The target is an acylphosphatase from Pseudomonadota, a small enzyme that hydrolyses acyl phosphates, and the binder is a nanobody.

Target: MTTHTDTCRRFIVTGRVQGVWYRASTQDQAQSLGLRGQVRNCPDGRVEVIACGAPEALKALEAWLWDGPAEARVRSVDSSPADDPSHPDFVIA

Starting nanobody: QVQLVESGGGLVQAGGSLRLSCAASGSIISSYLTGWYRQAPGKQRELVAAITRRGRIVYADSVKGRFTLSRDNAKNTVYLQMNSLKPEDTAVYYCNVGGLRGYWGQGTQVTVSS

Computed backbone of the complex, before any changes:
Amino acid sequence: MTTHTDTCRRFIVTGRVQGVWYRASTQDQAQSLGLRGQVRNCPDGRVEVIACGAPEALKALEAWLWDGPAEARVRSVDSSPADDPSHPDFVIA
Amino acid sequence: QVQLVESGGGLVQAGGSLRLSCAASGSIISSYLTGWYRQAPGKQRELVAAITRRGRIVYADSVKGRFTLSRDNAKNTVYLQMNSLKPEDTAVYYCNVGGLRGYWGQGTQVTVSS
């Protein structure tokens, strides 16, 4: 149970990012990196990702978010600090 | 089952170079985040470098400029060219496909003497 304190980051993803399996793909990648948190579609067409874990894993997730799944066209990924959503794994919200 | 085989580790003097290889038994390297992690005695495993499906590459800050990750999809292989090695690079290096819960190799030892 003892660990480093997890860092949580929010990533806001813009572009053609809804309706292209972005959330499911994000969940798969985050789980593979050992990150917990959530991904959701925002009403304004953006995707919000909140991920918690090791700094290097967060860096790798951010790089992947710029690519996304094959059908996505990502315009921007904006990173900011986030509060811990307290999920034990990575969920689609 | 997919197997990952690491090679290329060894003993090298500080300032030297090594090239690590990780070969996969299936065509999974082009489909997932693939990369290298390392673990020194008494430390947690840390990401060294990773490449995304579309070819974006991330490096840990401690190796940026010294290590180069590349991928050969036809050979199902990723490579880590390690230049300007330092004693603090000493660790077991693990190839990984799919993150912490994905596929791992058995590791290859890299030892950098001063």

Numbering is sequential along each chain, so the nanobody numbers are not Kabat or IMGT. The site combines helical residues (Asp28, Gln29, Ser32 and Leu33, then Glu56 through Asp67) with the loop Gly68, Pro69 and Ala70. It offers a greasy patch around Leu33, Ala60, Ala63 and Trp64, with acidic Asp67 at one edge and basic Lys59 nearby. Structures and outcomes alike were computed, never measured, so whether a mutation helped, hurt or left binding alone is a model's judgement throughout.

### Round 1: Thr52 to Ser, Gly99 to Asn

With Thr52 to Ser in CDR2 and Gly99 to Asn in CDR3, the binder's engagement with the target was predicted to be impaired. Thr52 had packed on the target's Ala63 and Trp64 and hydrogen-bonded to Asp67; Gly99 only grazed Ser32 and Leu33. The model could not place the variant confidently, so its new contacts can't be read. Serine keeps the hydroxyl but loses a methyl, which may have cost some packing, though the two mutations can't be separated. The working design stayed as it was.

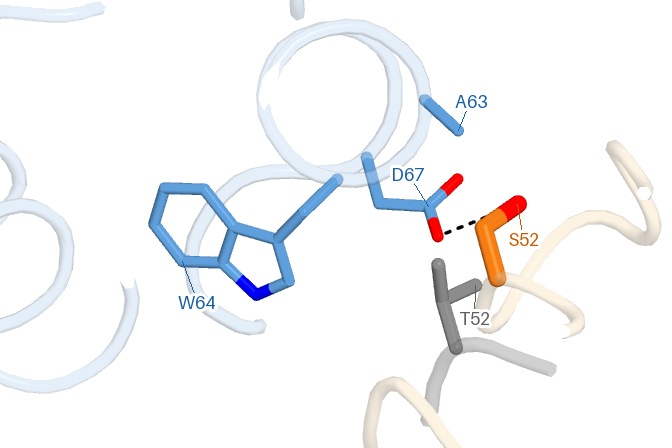
Close-up of Thr52 to Ser, with the old side chain gray, the new one orange and the target's Ala63, Trp64 and Asp67 blue. Each close-up shows one of several predicted models, with close polar atoms joined by dashes; a bond that most other predictions lack is treated as absent in the text.

### Round 2: Tyr59 to Leu, Gly99 to Leu

Once Tyr59 to Leu (CDR2) and Gly99 to Leu (CDR3) were adopted, the binder was predicted to bind the target about as before. Tyr59 had lightly touched the target's Lys59, and Leu59 held no steady contact. Leu99 swapped faint contacts with Ser32 and Leu33 for one with Gln29. The pose also shifted, and Arg53 picked up a hydrogen bond to the backbone of Asp67. Neither original side chain was doing much, which probably explains the small effect. The pair was not carried forward.

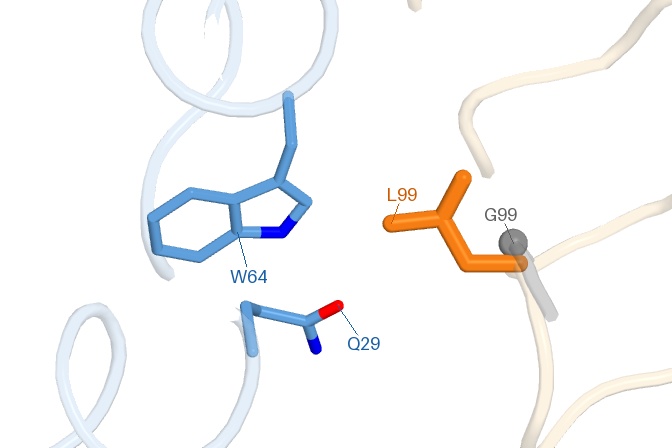
Close-up of Gly99 to Leu, the old binder laid onto the new pose, with the target's Gln29 and Trp64.

### Round 3: Leu100 to Gly

The Leu100 to Gly variant was scored against the working design, and its predicted binding was judged roughly equivalent. Leu100, in CDR3, had packed on the target's Leu33 and paired backbone to backbone with Ser32. Glycine gave up the packing but kept a backbone hydrogen bond to Ser32. The inference is that this leucine side chain added little here. The working design kept Leu100.

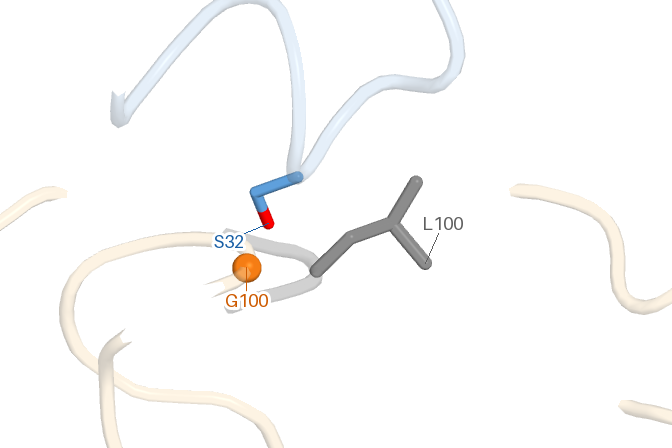
Close-up of Leu100 to Gly, the old binder laid onto the new pose, with the target's Ser32.

### Round 4: Arg54 to Leu, Gly98 to Thr

With Arg54 to Leu (CDR2) and Gly98 to Thr (CDR3), engagement with the target was predicted to be enhanced. Arg54 had packed on Asp67 and hydrogen-bonded to the backbone of Asp67, Pro69 and Ala70. Leu54 still packed on Asp67 and made a backbone hydrogen bond to it. Gly98 had only brushed Ser32, whereas Thr98 packed on Ser32 and Leu33 and hydrogen-bonded to Gln29. A threonine offers both a methyl and a hydroxyl to this mixed surface, which may have helped, but nothing isolates either mutation. Both entered the working design.

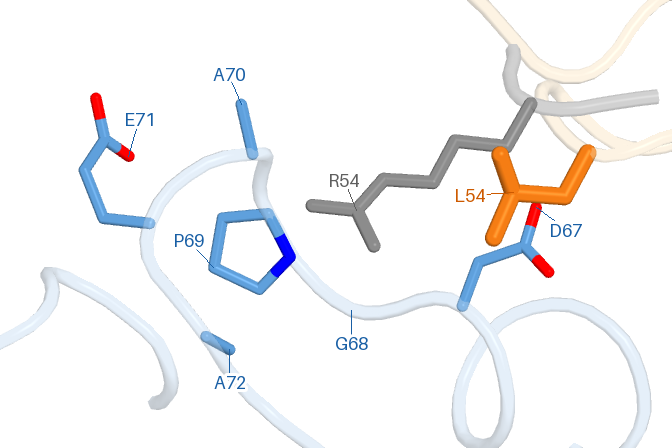
Close-up of Arg54 to Leu, with the target's Asp67, Gly68, Pro69, Ala70, Glu71 and Ala72.

### Round 5: Leu33 to Phe, Arg56 to Tyr

Once Leu33 to Phe (CDR1) and Arg56 to Tyr (CDR2) were in place, the binder was predicted to bind the target more loosely. Phe33 reached further than Leu33, packing on Gln29, Leu33, Ala60 and Trp64 rather than Ala60 alone. Arg56 had packed on Ala63 and Trp66 and formed a salt bridge with Asp67; Tyr56 only grazed Ala63 and Asp67. Losing that charge pairing is the likelier reason for the drop, though the mutations came together. Neither was kept.

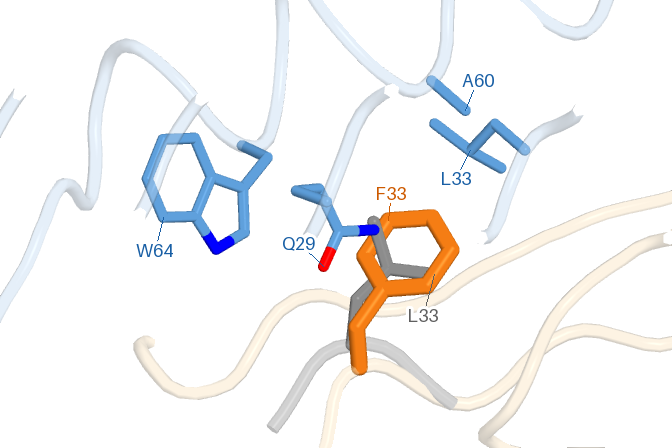
Close-up of Leu33 to Phe, with the target's Gln29, Leu33, Ala60 and Trp64.

### Round 6: Arg56 to Leu, Thr98 to Ser

The variant with Arg56 to Leu and Thr98 to Ser was scored against the working design, and its predicted binding was judged far worse. Leu56 kept packing on Ala63 but lost Trp66 and the salt bridge with Asp67. Ser98 packed on Gln29, without threonine's hydrogen bond there or its packing on Ser32 and Leu33. A leucine cannot answer an aspartate's charge, a plausible main cost, but this round alone can't divide the blame. The working design was unchanged.

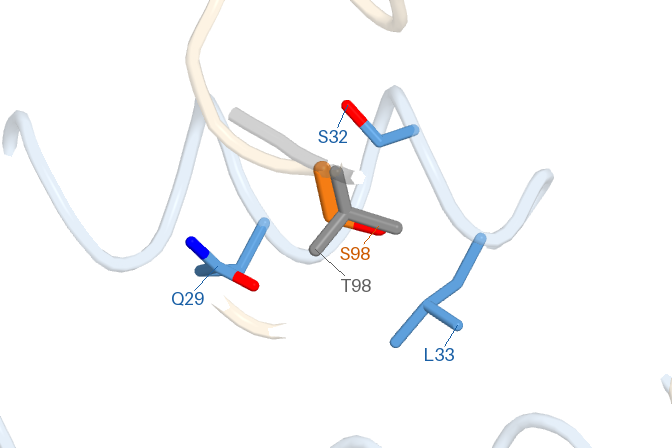
Close-up of Thr98 to Ser, with the target's Gln29, Ser32 and Leu33.

### Round 7: Arg56 to His, Gly99 to Lys

With Arg56 to His and Gly99 to Lys, engagement with the target was predicted to be severely impaired. The mutations put at risk Arg56's salt bridge with Asp67 and a backbone hydrogen bond from Gly99 to Ser32. No trustworthy placement came out, so the fate of those contacts is unknown. Histidine is shorter than arginine and often uncharged, which may make it a poor partner for Asp67. Both mutations were dropped.

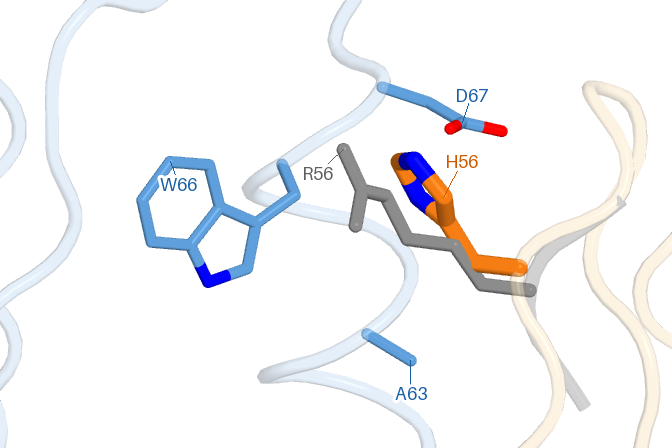
Close-up of Arg56 to His, with the target's Ala63, Trp66 and Asp67.

### Round 8: Arg56 to Asn, Tyr59 to Leu

Once Arg56 to Asn and Tyr59 to Leu were adopted, the binder was predicted to bind the target more loosely. Asn56 made only faint contact with Ala63 and Asp67, where Arg56 had packed on Ala63 and Trp66 and bridged to Asp67. Leu59 lost a light touch on Lys59. Asparagine is polar but short and neutral, so the missing charge and reach at 56 are the likelier problem. The working design carried on without either mutation.

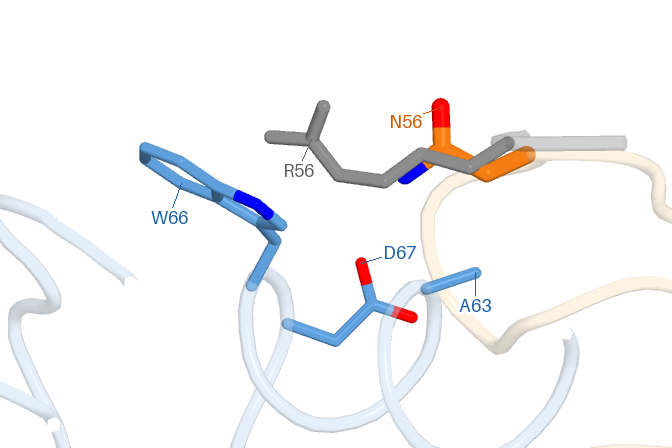
Close-up of Arg56 to Asn, with the target's Ala63, Trp66 and Asp67.

### Round 9: Ser31 to Lys

The Ser31 to Lys variant was scored against the working design, and its predicted binding was judged better. Position 31 is in CDR1, and neither the serine nor the lysine held a steady contact with the target. The contacts therefore don't explain the gain. Lys31 joined the working design.

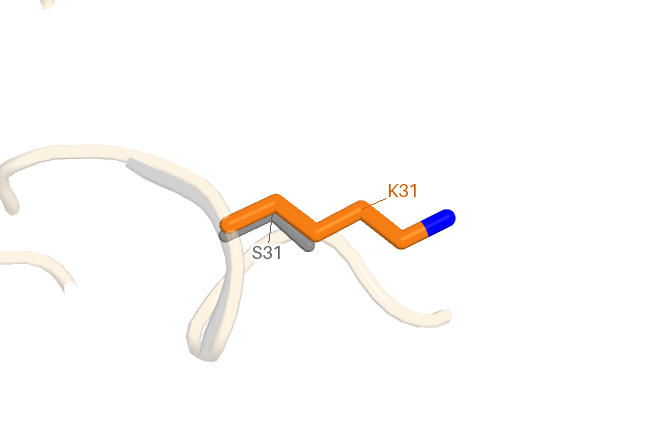
Close-up of Ser31 to Lys, with no target residue close enough to be drawn.

### Round 10: Leu33 to Phe, Val58 to Thr

With Leu33 to Phe (CDR1) and Val58 to Thr (CDR2), engagement with the target was predicted to be enhanced. Leu33 had packed on Ala60 and Trp64; Phe33 added Gln29 and Leu33. Thr58 kept Val58's packing on Lys59 but gave up Ala60. Nearby, Tyr59 gained a backbone hydrogen bond to Lys59, while Gly99 lost its one to Ser32. The larger aromatic ring probably filled the greasy patch better, though Thr58 may share the credit. Both mutations were carried forward.

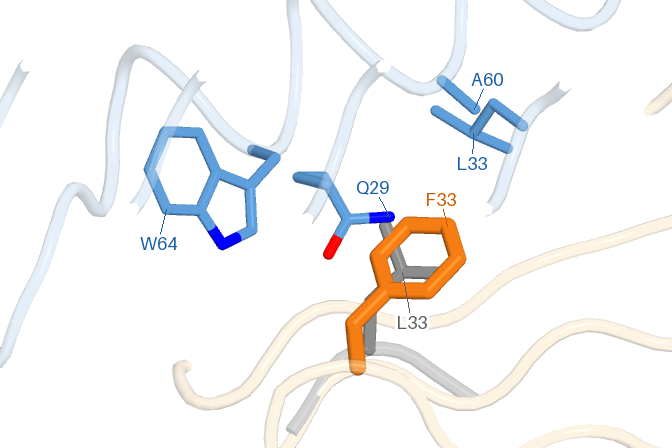
Close-up of Leu33 to Phe, with the target's Gln29, Leu33, Ala60 and Trp64.

### Round 11: Phe33 to Leu, Ala50 to Pro

Once Phe33 to Leu and Ala50 to Pro were adopted, the binder was predicted to bind the target much more loosely. Leu33 only grazed Gln29, Ala60 and Trp64, all firmly packed by Phe33. At 50, in CDR2, alanine and proline alike just touched the target's Ala60. The smaller side chain at 33 probably contributed, but proline also restricts the backbone, and the two effects can't be split. The working design kept Phe33 and Ala50.

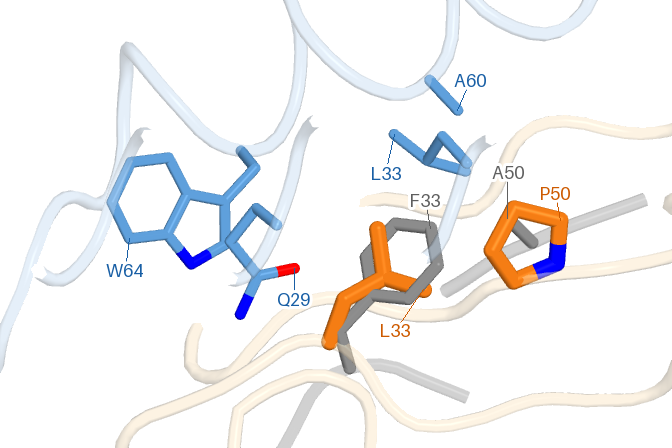
Close-up of Phe33 to Leu and Ala50 to Pro, with the target's Gln29, Leu33, Ala60 and Trp64.

### Round 12: Gly99 to Tyr

The Gly99 to Tyr variant was scored against the working design, and its predicted binding was judged about equivalent. Gly99 had barely met Asp28, and Tyr99 held no steady contact. Arg101, also in CDR3, gained a salt bridge with Asp28, with no overall benefit predicted. Position 99 seems to sit where a large ring finds little to hold. Glycine stayed.

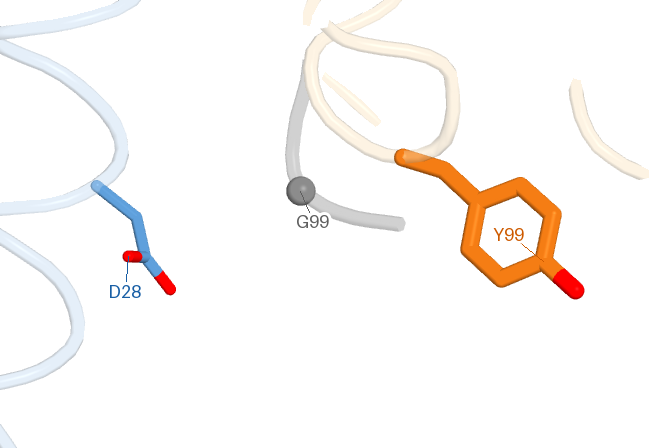
Close-up of Gly99 to Tyr, with the target's Asp28.

### Round 13: Thr52 to Ala

With Thr52 to Ala, engagement with the target was predicted to be severely impaired. This mutation came alone, so the loss belongs to it. Thr52 had packed on Ala63 and Trp64 and hydrogen-bonded to Asp67; the alanine variant had no reliable placement. Alanine has no hydroxyl, so it can't replace that side-chain hydrogen bond, a likely part of the cost. Thr52 was retained.

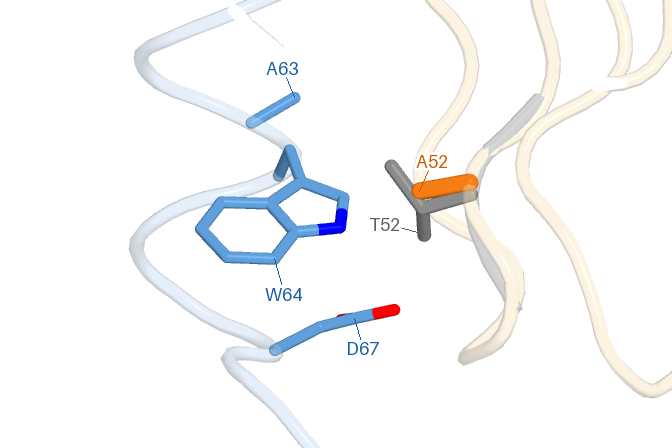
Close-up of Thr52 to Ala, the variant laid onto the earlier design's pose, with the target's Ala63, Trp64 and Asp67.

### Round 14: Ala50 to Gln, Thr52 to Pro

Once Ala50 to Gln and Thr52 to Pro were adopted, the binder was predicted to bind the target much more loosely. Ala50 had lightly touched Ala60, while Thr52 held its packing on Ala63 and Trp64 and its bond to Asp67. The model gave no dependable pose for the variant. Proline also lacks the hydroxyl, which fits the loss, although the bulkier Gln50 may have contributed. Neither went forward.

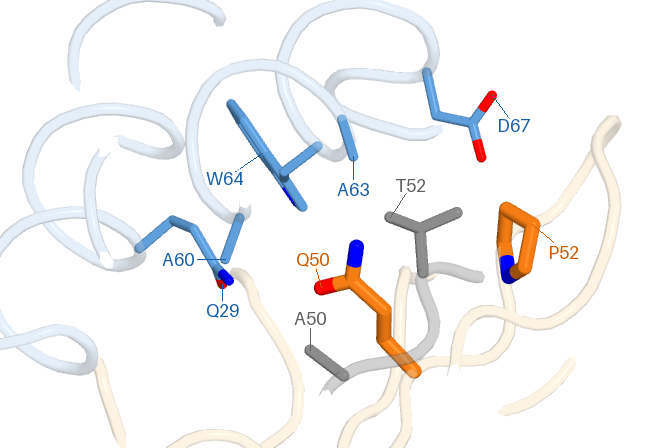
Close-up of Thr52 to Pro and Ala50 to Gln, with the target's Gln29, Ala60, Ala63, Trp64 and Asp67.

### Round 15: Phe33 to Asn, Thr52 to Arg

The variant with Phe33 to Asn and Thr52 to Arg was scored against the working design, and its predicted binding was judged far worse. It replaced the aromatic ring packed on Gln29, Leu33, Ala60 and Trp64, and the compact threonine beside Ala63 and Trp64. Again the placement was too uncertain to read. A small polar group at 33 and a long charged one at 52 both look ill-suited to greasy surroundings, but their shares are unknown. The working design stood.

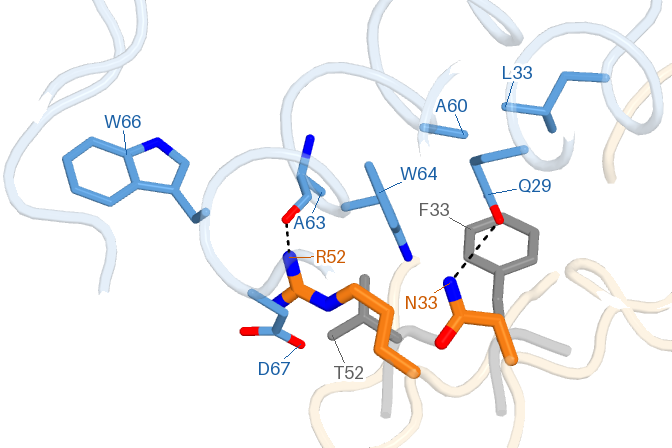
Close-up of Thr52 to Arg and Phe33 to Asn, with the target's Gln29, Leu33, Ala60, Ala63, Trp64, Trp66 and Asp67.

### Round 16: Arg56 to Asn

With Arg56 to Asn on its own, engagement with the target was predicted to be severely impaired. Asn56 barely reached Ala63, losing both Trp66 and the salt bridge with Asp67, and Thr52 no longer packed on Trp64. With no second mutation to blame, the missing charge and length at 56 are the likely cause. Arg56 stayed.

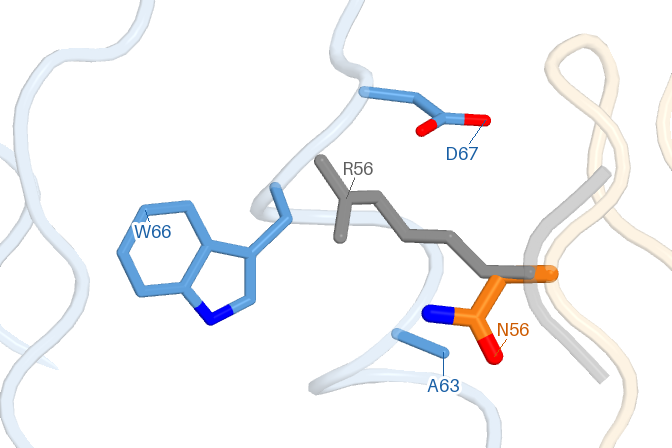
Close-up of Arg56 to Asn, with the target's Ala63, Trp66 and Asp67.

### Round 17: Arg56 to Leu

Once Arg56 to Leu was adopted, again alone, the binder was predicted to bind the target much more loosely. Leu56 still packed on Ala63 but not on Trp66, and the salt bridge with Asp67 was gone. Arg101 gained a salt bridge with Asp28 and a hydrogen bond to Gln31, evidently not enough to compensate. Greasy packing alone does not seem to replace the charge. The working design kept its arginine.

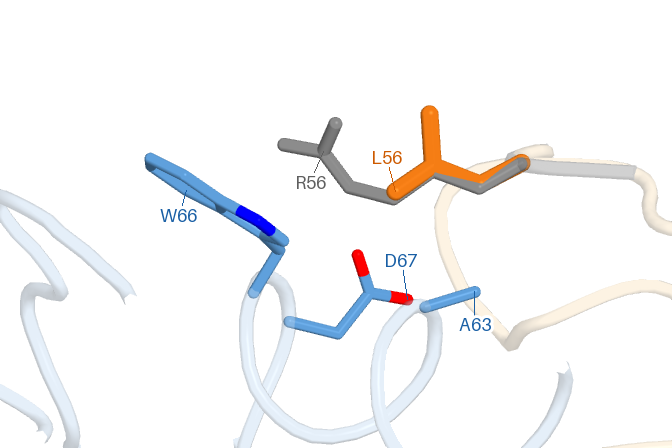
Close-up of Arg56 to Leu, with the target's Ala63, Trp66 and Asp67.

### Round 18: Arg53 to Tyr, Tyr59 to Glu

The variant with Arg53 to Tyr and Tyr59 to Glu was scored against the working design, and its predicted binding was judged far worse. Tyr53 packed on Asp67 and Gly68 and kept a side-chain hydrogen bond to the backbone of Gly68, but lost the backbone one to Asp67. Glu59 kept its backbone bond to Lys59. Thr98 lost its hydrogen bond to Ser32, while Arg101 gained contacts with Gln31 and Ser32. These mixed changes don't clearly explain so large a drop. Neither mutation was kept.

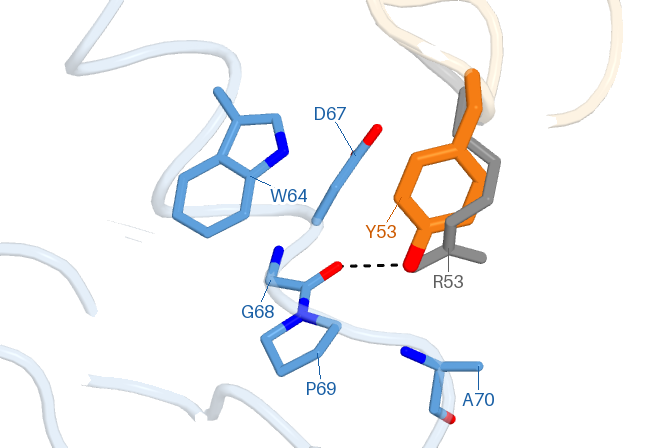
Close-up of Arg53 to Tyr, with the target's Trp64, Asp67, Gly68, Pro69 and Ala70.

### Where it ended up

The best design overall was the one from Round 10, carrying Ser31 to Lys, Leu33 to Phe, Arg54 to Leu, Val58 to Thr and Gly98 to Thr. It was predicted to bind far better than the starting nanobody.

Best design: QVQLVESGGGLVQAGGSLRLSCAASGSIISKYFTGWYRQAPGKQRELVAAITRLGRITYADSVKGRFTLSRDNAKNTVYLQMNSLKPEDTAVYYCNVTGLRGYWGQGTQVTVSS

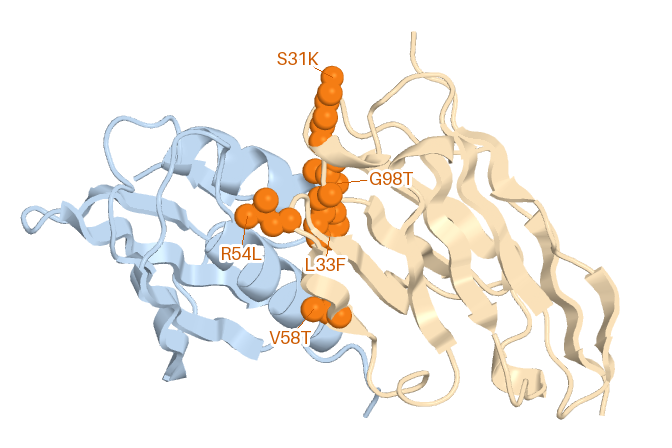
The whole complex, target pale blue and binder pale orange, with the side chains that differ from the start shown as orange spheres.

### What this target wants from a binder

The predictions favor a long, positively charged side chain at 56, packed on Ala63 and Trp66 and paired with Asp67. Tyr, Leu, His and Asn all fared worse there, with Leu and Asn failing even alone. They also favor threonine at 52, small enough to pack by Ala63 and Trp64 yet able to hydrogen-bond to Asp67. Removing its hydroxyl with alanine was costly by itself; Ser, Pro and Arg also lost, though each had company.

At 33, a large aromatic looks best over Leu33, Ala60 and Trp64, but Phe was never tested alone. Leu54, Thr58 and Thr98 belong to winning pairs, so their separate worth is unproven. Lys31 helped alone for reasons the contacts don't show. Position 99 offered no gain with any replacement tried, and Leu100 was expendable in the starting design.

What to avoid, then, is neutral or short side chains facing Asp67 from 56, and anything but threonine at 52. Changing Arg53 and Tyr59 together also looks risky, with the culprit unresolved.